Designing a nanobody against ribose 5-phosphate isomerase B

The target was ribose 5-phosphate isomerase B from candidate phyla bacteria, possibly a single domain of it.

Target sequence: MIYLGADHRGYNLKEEIKKFLTENGQSFEDMGNFKYDQNDDYTDFAKLVAEKVSQNPESDKGILICGSGVGVDIAANKFRGVRSALADDIETAKQSREHDDTNVLSLPSDEVDFALAQKIVSVWLSTPFSNGEKYKRRIDKME

Starting nanobody, numbered sequentially along the chain: EVQLVESGGGVVQPGGSLRLSCVASRIIDDYFVRAWYRQTPGNQRDWLATIWESGPTNYADSVKGRFTVSRDNAKNTVYLQMNSLRPEDTALYYCRDSLNNYWGQGTLVTVSS

None of these binders was made or assayed, so every structure and every effect on binding is a prediction.

1. The first mutant carried W52F in the binder's CDR2, where Trp52 lay against the target's Phe20, Asn24 and Ser122. Put simply, the binder was predicted to hold the target about as tightly as before, and the starting design remained the incumbent. Phe52 only grazed Asn24, Ser122 and Ser126, and the binder's Thr50 lost its hydrogen bond to the Asn24 backbone. The large indole ring therefore seemed dispensable, at least with another aromatic ring in its place.

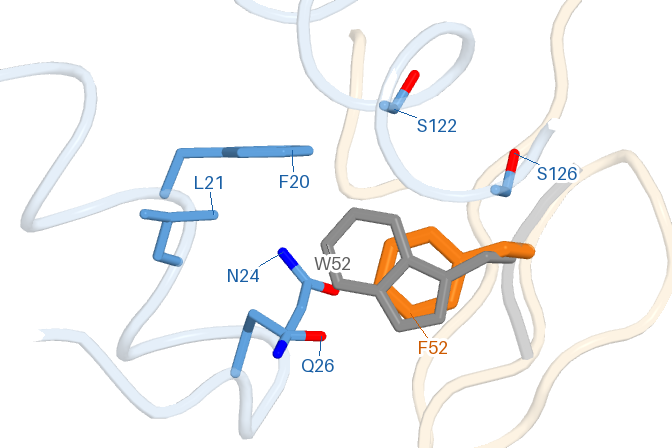
W52F, with the old side chain in gray, the new one in orange and target residues, including Phe20, Asn24, Ser122 and Ser126, in blue. Here and below, any dashes link polar atoms that lie close in one sampled model; the discussion ignores those that don't recur across predictions.

2. This mutant combined W52H with L99Q in CDR3. Trp52 touched the target's Phe20, Asn24 and Ser122, while Leu99 rested against Phe20, Gln118 and Lys119. Binding came out as likely far looser than the incumbent's. No reliable bound arrangement emerged, so there were no new contacts to examine. Both changes put polar groups near Phe20, which may have weakened a hydrophobic patch, but the pair did not reveal which mattered more.

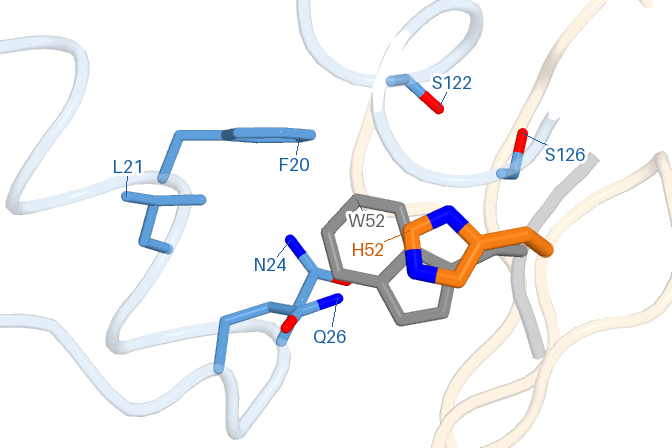
W52H, shown with target residues including Phe20, Asn24 and Ser122.

3. E53Y replaced a CDR2 glutamate that only brushed the target's Val123 and Ser126. In the prediction, this mutant looked like a better binder, and it became the incumbent. Tyr53 lay against Val123 and hydrogen-bonded to the target's Lys94, although the binder's Ser98 lost its backbone hydrogen bond to Gln118. Tyrosine probably suited the site because its ring could cover a nonpolar helix residue while its hydroxyl reached a polar neighbor.

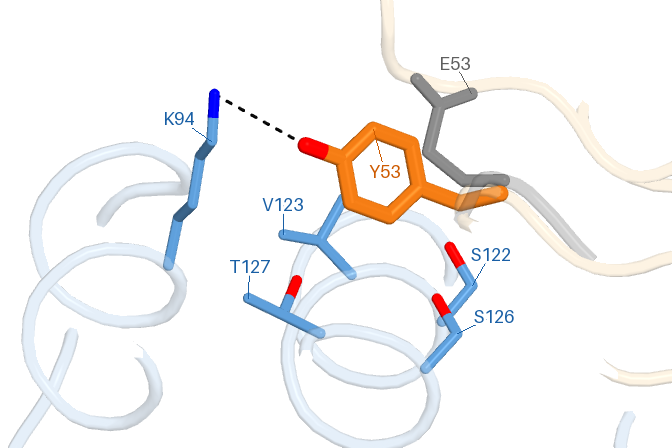
E53Y, shown with target residues including Lys94, Val123 and Ser126.

4. T50R changed a CDR2 threonine that nestled against the target's Asn24 and hydrogen-bonded to both its side chain and its backbone. The computed verdict was strongly destabilizing for binding, and the change was dropped. The mutant could not be placed on the target with confidence. Threonine had fitted closely where the target's helix gave way to a loop, and a long, charged arginine probably had no room there.

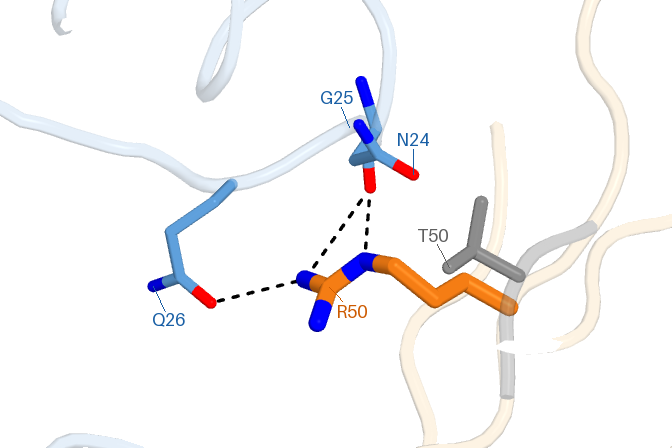
T50R, shown with the target's Asn24, Gly25 and Gln26.

5. Y53R and L99A came together. Tyr53 had contacted the target's Val123 and Lys94, and Leu99 had covered Phe20, Gln118 and Lys119. In short, the pair was predicted to make the binder stick far less tightly. Arg53 merely skimmed Ser126, and Ala99 offered only a backbone hydrogen bond to Gln118. The binder's Tyr31 lost a hydrogen bond to Glu91 and gained contact with Lys119, while Trp52 traded Asn24 and Ser122 for Leu125. Lost nonpolar packing at both changed sites was a plausible cause, as was a positive charge near Lys94, but their shares could not be separated.

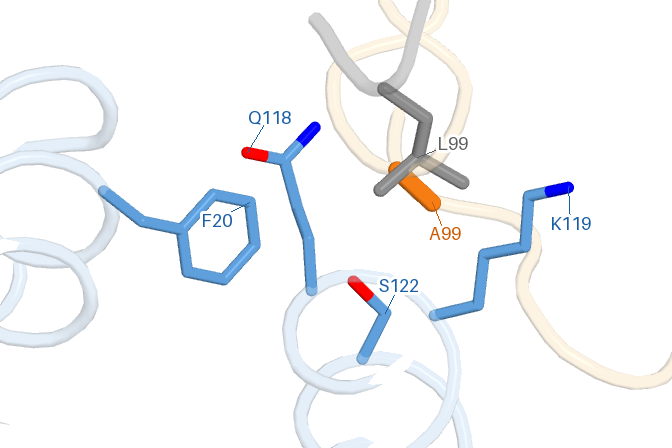
L99A, shown with the target's Phe20, Gln118, Lys119 and Ser122.

6. L99Q was then tried alone, again replacing the leucine that lay against the target's Phe20, Gln118 and Lys119. The expected outcome was looser binding than the incumbent's. Gln99 still touched Phe20 and Gln118, and it made hydrogen bonds to Ser122 and, through its own backbone, to Gln118. It no longer covered Lys119, however. An amide must shed water to enter an interface, and the new bonds apparently did not repay that cost and the loss of leucine's nonpolar surface.

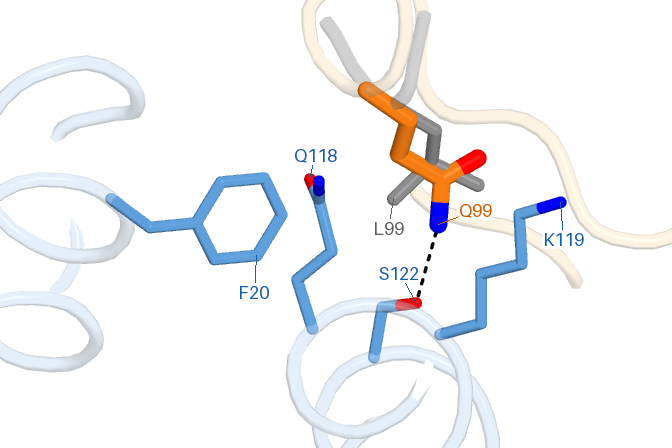
L99Q, shown with the target's Phe20, Gln118, Lys119 and Ser122.

7. V33T changed a CDR1 valine in light contact with the target's Phe20, Asn24 and Ser122. This mutant looked like a worse binder than the incumbent in the model. Thr33 formed a hydrogen bond to Ser122. Threonine has nearly the shape of valine, with a hydroxyl in place of a methyl, so the result pointed to polarity. As with Gln99, a polar group near Phe20 seemed to cost more than a bond to Ser122 returned.

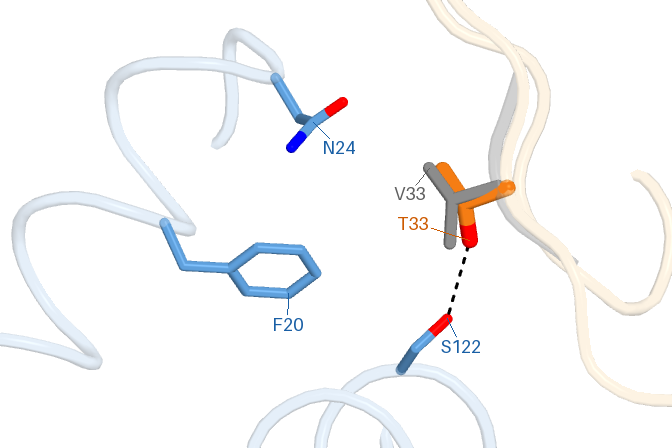
V33T, shown with the target's Phe20, Asn24 and Ser122.

8. S98L replaced the CDR3 serine that hydrogen-bonded to the target's Asn24. The change was predicted to destabilize binding severely, and the incumbent stood. No trustworthy complex was obtained. Leucine has no hydroxyl to offer Asn24 and is considerably bulkier than serine, so a missing bond, crowding or both could have been responsible.

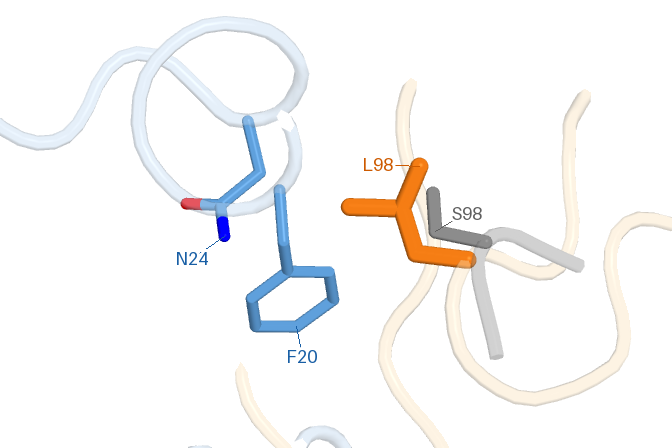
S98L, shown with the target's Phe20 and Asn24.

9. This mutant paired Y31F in CDR1 with L99M. Tyr31 lay against the target's Ile90 and Val123 and hydrogen-bonded to Glu91, while Leu99 touched Phe20, Gln118 and Lys119. Put simply, the two changes were expected to weaken the binder's grip. Phe31 and Met99 kept the same packing partners, but the bond to Glu91 disappeared with the tyrosine hydroxyl. That was the visible loss, although the more flexible methionine might also have contributed, and neither change was tried alone.

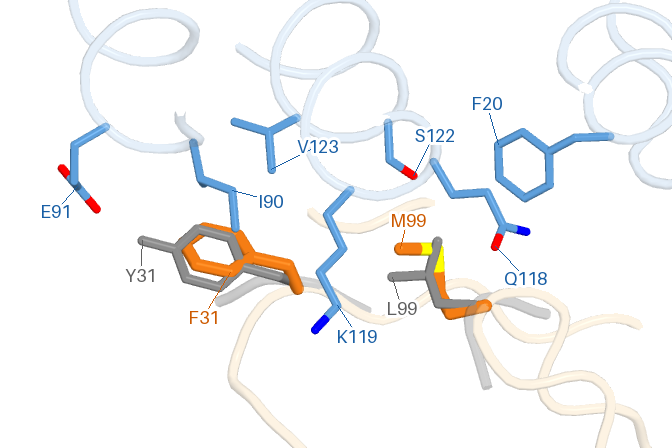
Y31F and L99M, shown with target residues including Phe20, Ile90, Glu91, Gln118, Lys119 and Val123.

10. P56M replaced a CDR2 proline that sat against the target's Ser126. Binding came out as likely tighter, and this mutant became the incumbent, with Tyr53 carried along. Met56 kept the Ser126 contact and also reached Leu125, and the binder's Asn58 regained a hydrogen bond to Gln26 seen in the starting design. The longer nonpolar side chain probably helped by covering more of the end of the target's helix. Removing proline may also have let the loop settle differently.

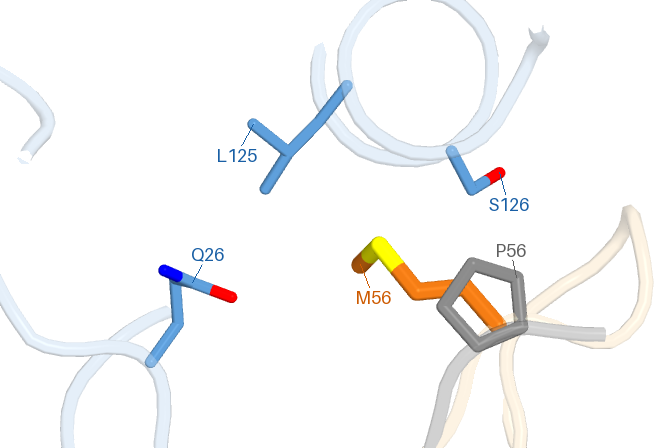
P56M, shown with the target's Gln26, Leu125 and Ser126.

11. T50S removed a methyl group from the threonine that touched the target's Asn24 and hydrogen-bonded to its side chain and backbone. The modelled mutant looked like a worse binder than the incumbent. Ser50 kept the contact and the side-chain bond but lost the backbone bond, and new contacts from the binder's Val33 to Asn24 and Trp52 to Gln26 did not compensate. That backbone bond had also vanished in W52F at no evident cost, so its loss was unlikely to be the whole explanation. Threonine's methyl perhaps filled space and steadied the hydroxyl at a site that also rejected the much larger arginine.

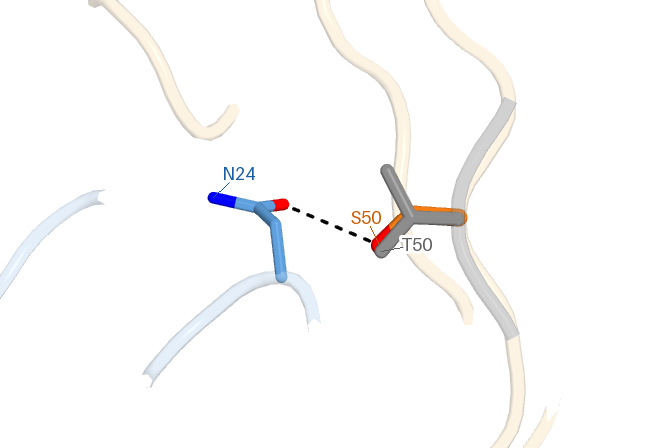
T50S, shown with the target's Asn24.

12. W52Y was combined with S98T. In the incumbent, Trp52 touched the target's Phe20, Asn24, Ser122 and Ser126, and Ser98 hydrogen-bonded to Asn24. The computed verdict was stabilizing for binding, and both changes passed into the new incumbent. Tyr52 lay against only Ser122 and Ser126, while Thr98 kept the bond to Asn24 and also pressed against it. The binder's Tyr53 switched its hydrogen bond from Lys94 to Thr127, and Asn58 lost contact with Gly25. Threonine may have added packing while preserving the hydroxyl that leucine lacked, with tyrosine keeping position 52 aromatic, but neither change could be credited alone.

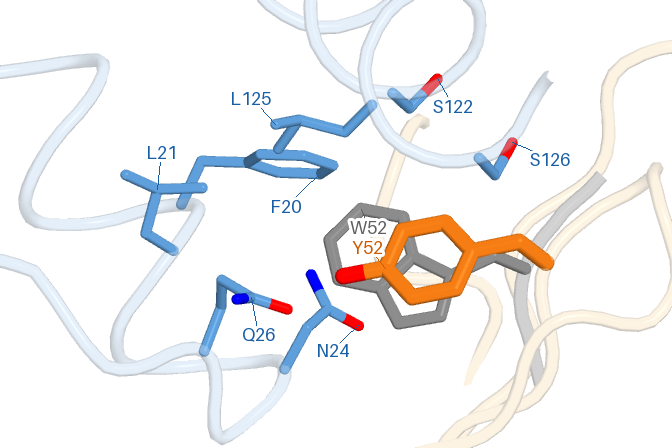
W52Y, shown with target residues including Phe20, Asn24, Ser122 and Ser126.

13. Y53G removed the side chain that now lay against the target's Val123 and hydrogen-bonded to Thr127. In plain terms, the binder was predicted to stick less tightly, and Tyr53 was kept. Gly53 made no lasting contact with the target, and glycine may also have made the loop more mobile. Together with E53Y, this suggested that the tyrosine contributed through its own contacts, beyond simply removing a negative charge.

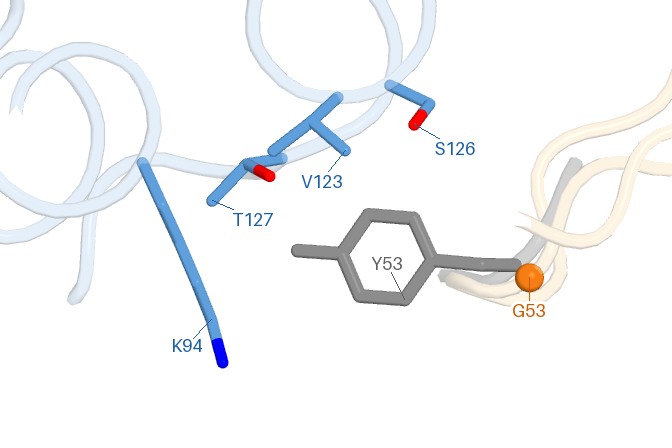
Y53G, shown with the target's Lys94, Val123, Ser126 and Thr127.

14. This mutant carried S54F in CDR2 and L99F. Ser54 touched the target's Ser126 and hydrogen-bonded to its backbone. Leu99 lay against Phe20, Gln118 and Lys119, and by now its backbone also bonded to Gln118. The pair came out as likely looser in binding than the incumbent. Phe54 touched Lys94, Ser126 and Thr127 but lost the hydrogen bond, while Phe99 kept leucine's contacts and added Ser122. The binder's Asn58 and Thr98 gained contact with Gly25 and Phe20, respectively. However, Tyr53 lost Val123 and Thr127, and the framework's Tyr37 lost its bond to the Glu23 backbone. One or both rings may have displaced interactions worth more than those they added.

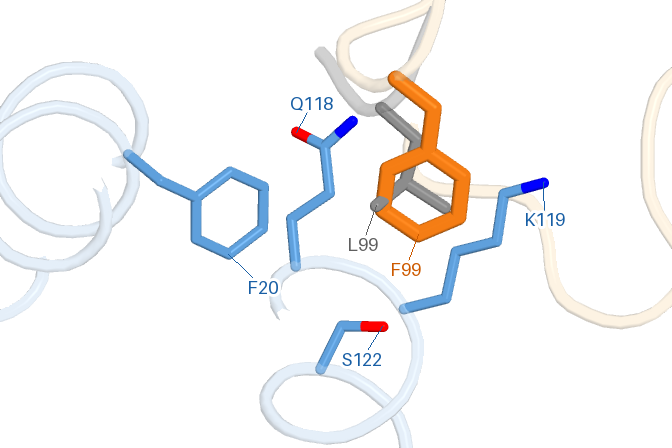
L99F, shown with the target's Phe20, Gln118, Lys119 and Ser122.

15. L99I replaced leucine with its isomer, at the position that covered the target's Phe20, Gln118 and Lys119 and made a backbone hydrogen bond to Gln118. By prediction, the mutant looked like neither a better nor a worse binder, so the incumbent stayed. Ile99 kept the same packing partners without the backbone bond. A branched hydrocarbon of this size apparently mattered more than that bond did.

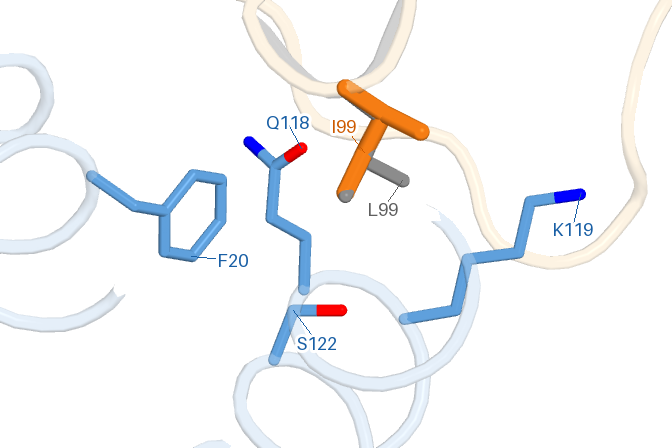
L99I, shown with the target's Phe20, Gln118, Lys119 and Ser122.

The best design overall was the twelfth mutant, which carried W52Y, E53Y, P56M and S98T. It was predicted to bind far better than the starting nanobody, and its interface was modelled with confidence.

Final sequence: EVQLVESGGGVVQPGGSLRLSCVASRIIDDYFVRAWYRQTPGNQRDWLATIYYSGMTNYADSVKGRFTVSRDNAKNTVYLQMNSLRPEDTALYYCRDTLNNYWGQGTLVTVSS

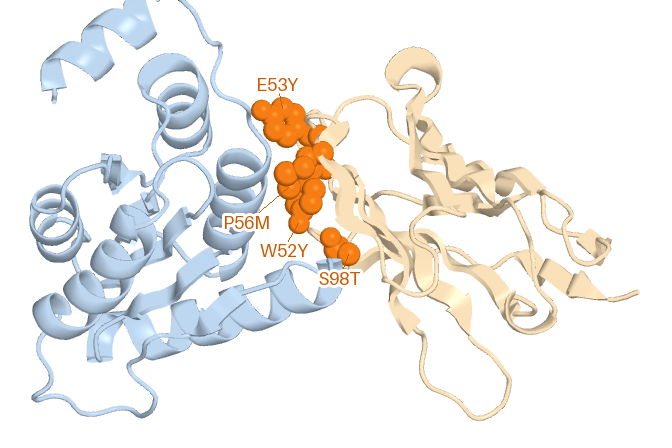
The final complex, with the target in pale blue, the binder in pale orange and the side chains that differ from the start as orange spheres.

Around the target's Asn24, the predictions favored small hydroxyl-bearing side chains, with threonine at binder positions 50 and 98. Arginine or serine at 50 and leucine at 98 were disfavored. The final model supported this region with a salt bridge from the binder's Arg96 to Glu23, backbone-directed hydrogen bonds from Tyr37 to Glu23 and Asn58 to Asn24, and Trp47 against Asn24 and Gly25, although none of these binder residues was varied.

Near the target's Phe20, the predictions favored nonpolar side chains: leucine or isoleucine at binder position 99 and valine at 33. Polar replacements fared worse even when they bonded to Ser122. Along the target helix from Ser122 to Ser126, they favored an aromatic ring at 52, tyrosine at 53 over Val123, and methionine at 56 reaching Leu125. Tyr31, spanning Ile90, Glu91 and Val123, and Ser54, bonded to the Ser126 backbone, also appeared worth keeping, though that evidence came only from paired changes. The main things to avoid, according to the predictions, were bulk at the positions that bond to Asn24, new polarity beside Phe20, and loss of the ring over Val123.